# Designing a minibinder for an actinomycete zinc finger protein

The target is a zinc finger protein from Actinomycetes, or possibly one domain of it: MFLGREQVWWIVPAGQQIRHAITDHPGSRPAGDLVTALCSAGVKLPYETWPTSREPASRRITARCPVCETRVADRQEKVEGLTVSTWDS

The starting binder has 73 residues: SEEEELLSDELNRRFMINKVERFFEYYKETRNIEKTLDEARDYLELIMEEDEARIFHRVFVKYFTQKVKEAEQ

Here is the predicted structure of the unmutated complex.
Amino acid sequence: MFLGREQVWWIVPAGQQIRHAITDHPGSRPAGDLVTALCSAGVKLPYETWPTSREPASRRITARCPVCETRVADRQEKVEGLTVSTWDS
Amino acid sequence: SEEEELLSDELNRRFMINKVERFFEYYKETRNIEKTLDEARDYLELIMEEDEARIFHRVFVKYFTQKVKEAEQ
């Protein structure tokens, strides 16, 4: 969730049909920039303007990279552990 | 509110300002507010999932519409 302390963004990289997880804020970098997904792949941030490309597939892409999914789950487990320790302190 | 929670994050605030300005340039060329808002929604759904995109888009529409109204004065 974008309101959490460790925000993970599930983006559809430019030219792809699957979502990858990134931790960089997707709006803090130019469109087309390469960022490293949690699966270690370099992915391009999607572009703002597609006046000739109104393909519903890009808006309906819900499939997630399996490696990114595993890495997000691992991060959430570690965050939950750290959160509990922080509260006990 | 969702707006206050979203805008409490500096990166979200800078993102929103930047995208309102960027899509306003698109609007100046096309003069089509509905298409511009739809393009902004499409973009948001590429960089975040639908639930988050809906929230960001609602805030975007508020500030984008205000910017258009001020420019028409």

The target site combines a strand, Trp9 to Ile11, with loops carrying Val12, Arg19, His25 to Gly27, Pro46 to Pro51, Arg60 and Arg64. The binder meets it mainly through helices 2 and 3, the following loop and helix 4. Every change is made in the binder. All structures and outcomes here are computed, not measured.

Round 1. Problem: Glu39 in helix 3 grazes target Trp50, Pro51 and Arg54, while Glu52 in helix 4 hydrogen-bonds to target Gln7. What do p.Glu39Arg and p.Glu52Gln do to the starting design? Solution: Predicted affinity increases, and both changes are kept. Arg39 lies against target Thr49 and Trp50 and hydrogen-bonds to the Trp50 backbone, while Gln52 rests on target Trp9. Binder Glu45 also gains a salt bridge to target Arg59. Closer packing may explain the gain, though neither change is tested alone.

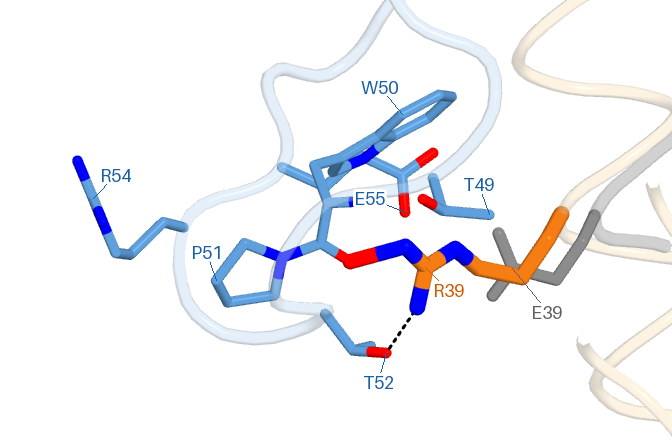
Position 39 in p.Glu39Arg, with the old side chain gray, the new one orange and target residues, including Thr49 and Trp50, blue. In every panel, a dashed line is a polar contact in that particular model; the text counts only contacts that most of the models share.

Round 2. Problem: Phe15 in helix 2 covers target His25 and Gly27, and Gln52 touches target Trp9. How does the best design so far respond to p.Phe15Leu and p.Gln52Phe? Solution: Computed binding goes down sharply, and no reliable pose emerges. Leucine may be unable to replace a flat ring against the exposed backbone of a glycine, or Phe52 may crowd its neighbors.

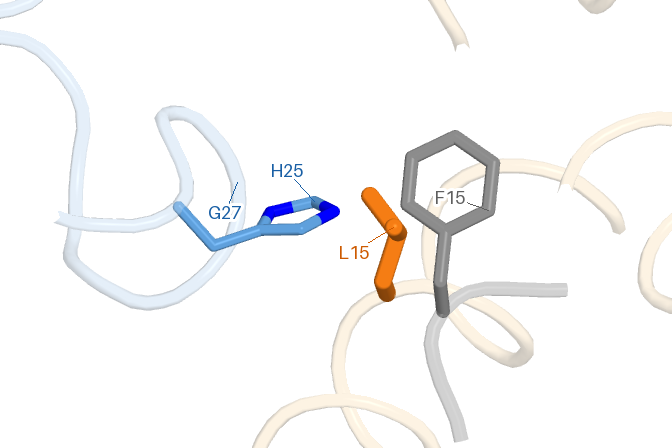
The change p.Phe15Leu beside target His25 and Gly27.

Round 3. Problem: In helix 3, Asp42 bonds to target Arg59 and the Ser58 backbone. Leu46 contacts target Val12, Pro46 and Ser58, and forms a backbone hydrogen bond with Val12. What follows from p.Asp42Asn and p.Leu46Lys? Solution: The variant is a much poorer predicted binder, with an uncertain placement. Putting a charge against nonpolar valine and proline is probably costly, and asparagine cannot keep the salt bridge.

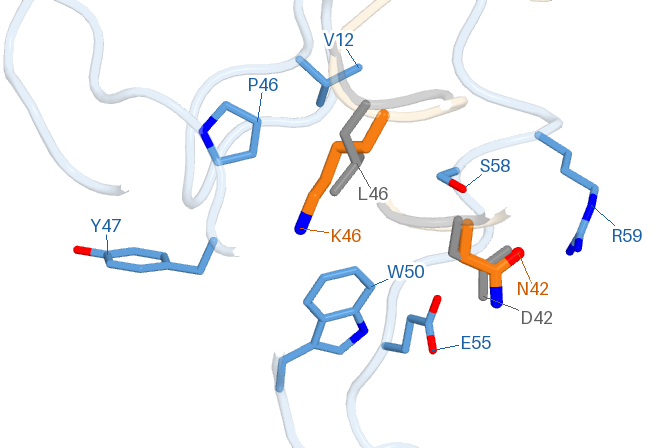
The changes p.Asp42Asn and p.Leu46Lys, overlaid on the earlier pose near target Val12, Pro46 and Arg59.

Round 4. Problem: Phe15 rests on target His25 and Gly27, and Arg39 on target Thr49 and Trp50. What about p.Phe15Asn with p.Arg39Phe? Solution: The modelled interaction gets far weaker, and the complex cannot be placed with confidence. Small, polar asparagine probably covers little of the His25 patch, while Phe39 lacks arginine's hydrogen-bonding group.

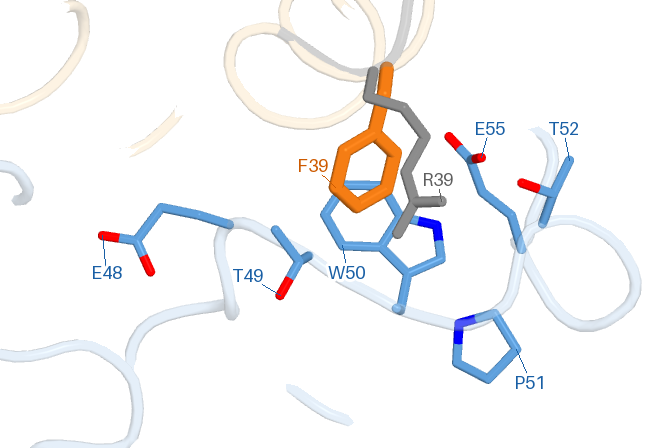
The change p.Arg39Phe, overlaid on the earlier pose near target Thr49 and Trp50.

Round 5. Problem: In helix 3, Arg41 brushes target Arg59. Glu45 forms a salt bridge with that arginine and a backbone hydrogen bond to target Arg19. How do p.Arg41Gly and p.Glu45Ile fare? Solution: Predicted affinity decreases. Gly41 makes no lasting contact, and Ile45 keeps the backbone bond and packing on Arg59 but loses the salt bridge. That loss may matter, as may glycine's tendency to loosen a helix.

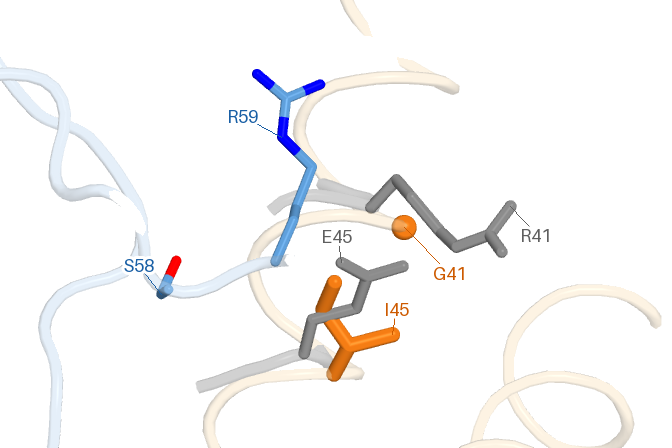
The changes p.Arg41Gly and p.Glu45Ile near target Ser58 and Arg59.

Round 6. Problem: Asn12 in helix 2 hydrogen-bonds to target His25. Glu49, in the loop, touches target Trp10 and Arg19 and pairs with Arg64. What is the effect of p.Asn12Leu and p.Glu49Lys? Solution: Computed binding goes down steeply. The binder shifts, bringing Leu12 to target Phe2, Gln7 and Trp9, and Lys49 to target Gln76. Repulsion between lysine and the arginines is a plausible cause, alongside the lost hydrogen bond.

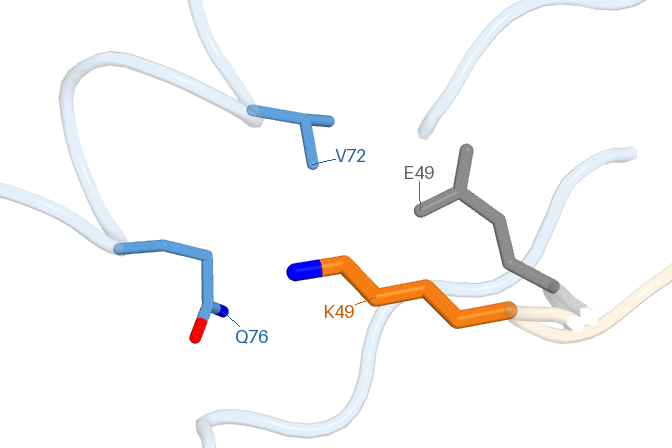
The change p.Glu49Lys near target Val72 and Gln76, with the old binder laid onto the new pose.

Round 7. Problem: Ile47, at the end of helix 3, contacts target Pro26 and Pro46, while Phe15 contacts target His25 and Gly27. What do p.Phe15Val and p.Ile47Ala bring? Solution: The modelled interaction gets much weaker, leaving no dependable pose. Both side chains shrink, probably opening gaps in neighboring patches.

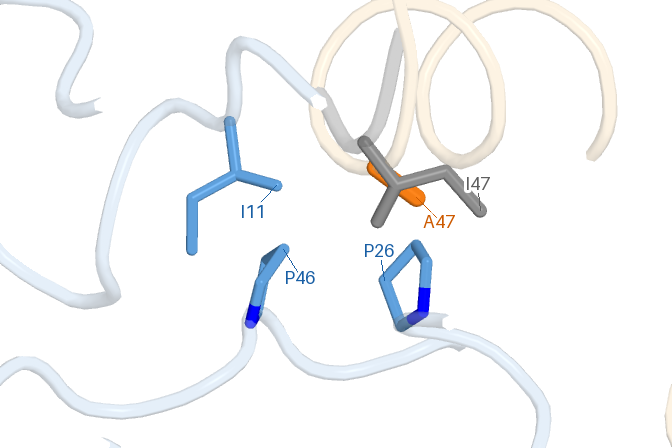
The change p.Ile47Ala, overlaid on the earlier pose near target Ile11, Pro26 and Pro46.

Round 8. Problem: Arg39 engages target Thr49 and Trp50, and Phe56 in helix 4 leans on target Trp9. What happens with p.Arg39Glu and p.Phe56His? Solution: This is a poorer predicted binder. Glu39 only skims Trp50, His56 only skims Trp9, and binder Glu45 loses its salt bridge to target Arg59. Thinner packing on both tryptophans is a likely reason.

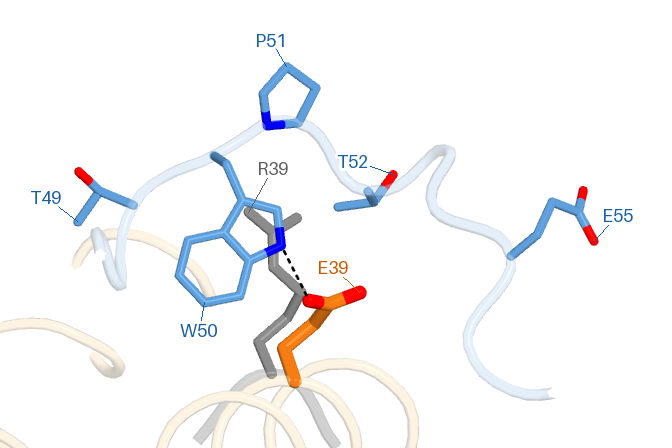
The change p.Arg39Glu beside target Thr49, Trp50 and Glu55.

Round 9. Problem: Arg22 in helix 2 forms a salt bridge with target Glu48, and Ile47 touches target Pro26 and Pro46. How do p.Arg22Lys and p.Ile47Ala compare with the best design so far? Solution: Predicted affinity decreases greatly, and the pose is unresolved. Lysine preserves the charge, so suspicion falls on the small alanine, although it is again not isolated.

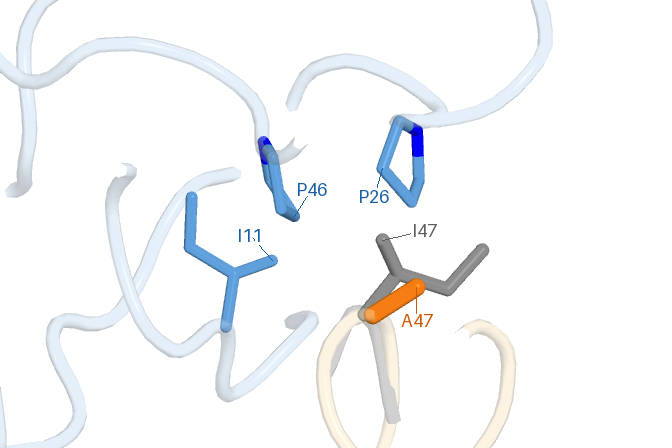
The change p.Ile47Ala, superposed on the earlier pose beside target Pro26 and Pro46.

Round 10. Problem: Arg39 meets target Thr49 and Trp50. Met48, in the loop, lies on target Trp9 and makes a backbone hydrogen bond to target Arg19. What results from p.Arg39Leu and p.Met48Asp? Solution: Computed binding goes down a long way, with no trustworthy pose. Short, charged aspartate probably substitutes poorly for methionine against a tryptophan ring, and Leu39 may add to the cost.

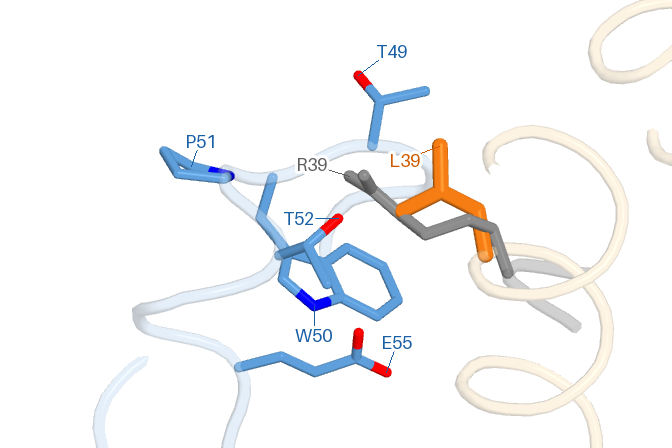
The change p.Arg39Leu, overlaid on the earlier pose near target Trp50 and Pro51.

Round 11. Problem: Asn12 bonds to target His25, and Ile47 sits against target Pro26 and Pro46. What do p.Asn12Arg and p.Ile47Tyr do? Solution: The variant is a far poorer predicted binder and finds no convincing position. Tyrosine may be too bulky for the space by the prolines, and arginine too long to reproduce the His25 bond.

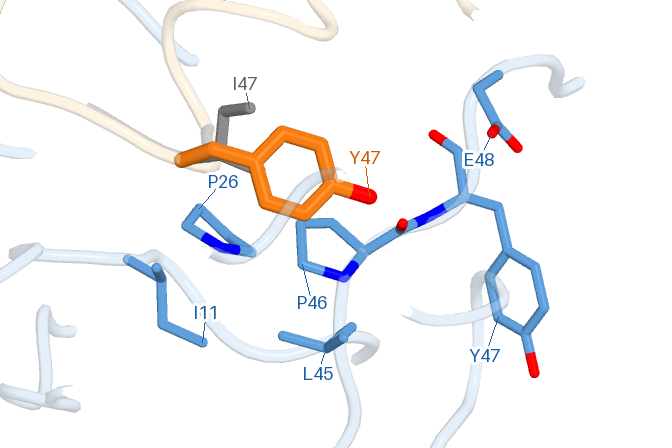
The change p.Ile47Tyr, overlaid on the earlier pose near target Pro26, Leu45 and Pro46.

Round 12. Problem: Arg39 contacts target Thr49 and Trp50, and Ile47 contacts target Pro26 and Pro46. What comes of p.Arg39Gly and p.Ile47Val? Solution: The modelled interaction gets stronger, making this the best design so far, and both changes carry forward. Gly39 hardly reaches Thr49, while Val47 keeps both prolines. The pose shifts: binder Tyr43 gains a backbone hydrogen bond to target Thr49, and binder Glu50 pairs with target Arg60. The salt bridges to target Arg59 disappear, so neither they nor Arg39 seem essential. The smaller side chains may let helix 3 settle differently.

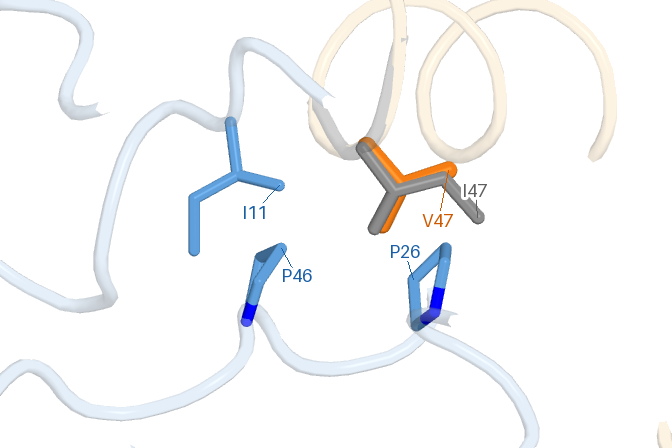
The change p.Ile47Val beside target Ile11, Pro26 and Pro46.

Round 13. Problem: Leu46 nestles against target Val12 and Pro46, and Gln52 against target Trp9. How does the design take p.Leu46Glu and p.Gln52Asn? Solution: Predicted affinity decreases sharply. The binder moves, with Glu46 pairing with target Arg59 and Asn52 touching target Leu3. The new salt bridge apparently cannot repay the lost nonpolar packing and backbone bond at Val12.

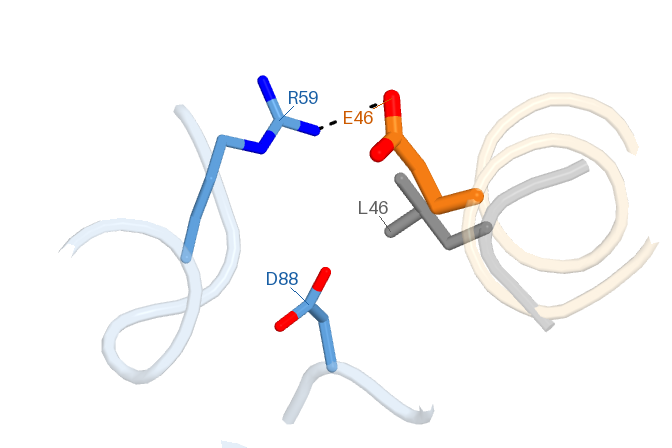
The change p.Leu46Glu near target Arg59 and Asp88, with the old binder laid onto the new pose.

Round 14. Problem: In helix 2, Phe15 covers target His25 and Gly27, while Phe23 covers target Glu48 and Trp50. What follows from p.Phe15Gln and p.Phe23Leu? Solution: Computed binding goes down heavily, and the placement is uncertain. Both rings probably supply broad contact that these replacements cannot. Every replacement of Phe15 so far accompanies a large predicted loss, though always with another change.

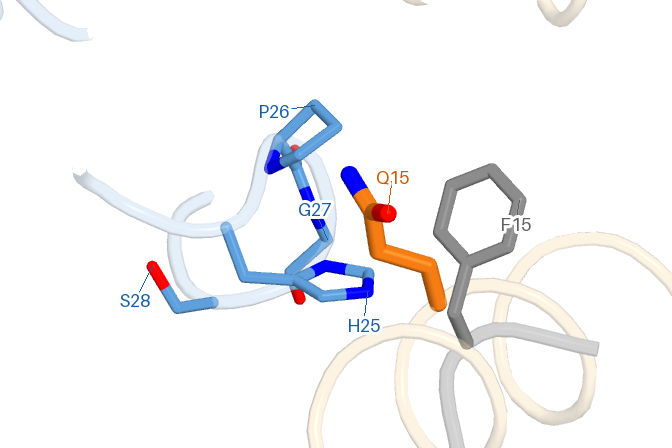
The change p.Phe15Gln, overlaid on the earlier pose near target His25, Pro26 and Gly27.

Round 15. Problem: Lys35 in helix 3 touches target Pro51, and Leu46 touches target Val12 and Pro46. What is the result of p.Lys35Leu and p.Leu46Val? Solution: The modelled interaction gets far weaker, without a reliable pose. Valine is nonpolar but shorter and branched near the backbone, so leucine's shape may matter here. Leu35 could also contribute.

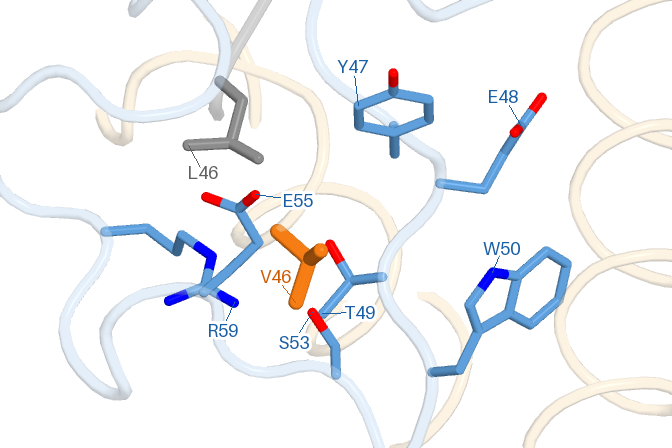
The change p.Leu46Val, overlaid on the earlier pose with target Tyr47, Glu48 and Trp50.

Round 16. Problem: Tyr43 in helix 3 rests on target Tyr47 and Glu48 and makes a backbone hydrogen bond to target Thr49. Glu45 makes one to target Arg19. How do p.Tyr43Arg and p.Glu45Asp fare? Solution: This is a much poorer predicted binder. In a shifted pose, Arg43 pairs with target Glu48, Asp45 has no stable contact, and binder Glu50 loses target Arg60. The added charge pair seems a poor trade for aromatic packing and backbone bonds.

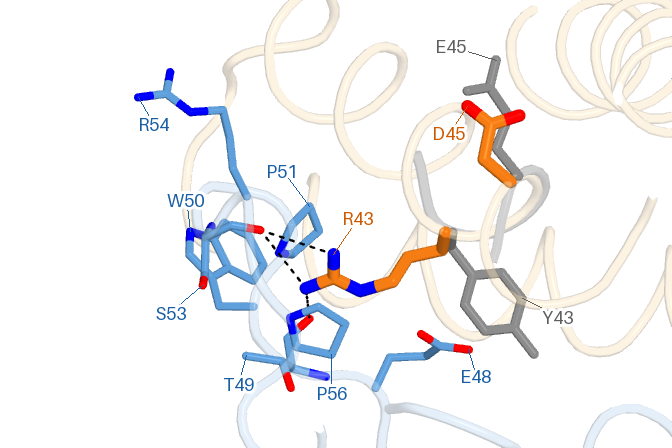
The changes p.Tyr43Arg and p.Glu45Asp near target Glu48, Thr49 and Trp50, with the old binder laid onto the new pose.

The best design overall comes from round 12 and carries p.Glu39Gly, p.Ile47Val and p.Glu52Gln. Its interface is confidently modelled, and its predicted affinity is far above that of the start.

Final sequence: SEEEELLSDELNRRFMINKVERFFEYYKETRNIEKTLDGARDYLELVMEEDQARIFHRVFVKYFTQKVKEAEQ

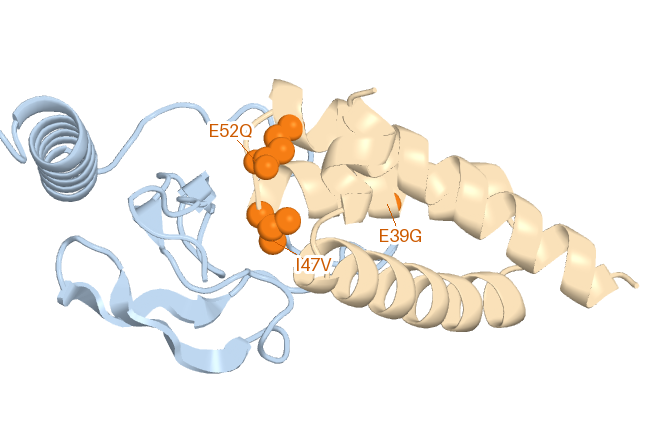
The final complex, with the target pale blue, the binder pale orange and side chains that differ from the start as orange spheres.

Because the changes come in pairs, preferences at single positions remain inferences. The predictions favor a nonpolar core of binder Leu46 against target Val12 and Pro46, a medium branched residue at binder 47 against target Pro26 and Pro46, and binder Met48 on target Trp9. They favor aromatic rings at binder 15 for target His25 and Gly27, at 23 and 43 for the target's Tyr47 to Trp50 loop, and at 56 for target Trp9.

Around this core, the favored design keeps binder Asn12 at target His25, neutral Gln52 at target Trp9, positive Lys19 and Arg22 facing target Glu48, and negative Glu49 and Glu50 facing target Arg64 and Arg60. Binder position 39 can be as small as glycine, at least alongside Val47. The predictions argue against charges at binder 46 or 48, shortening Leu46, alanine or tyrosine at 47, reversing the charge at 49, and giving up the interface's aromatic rings.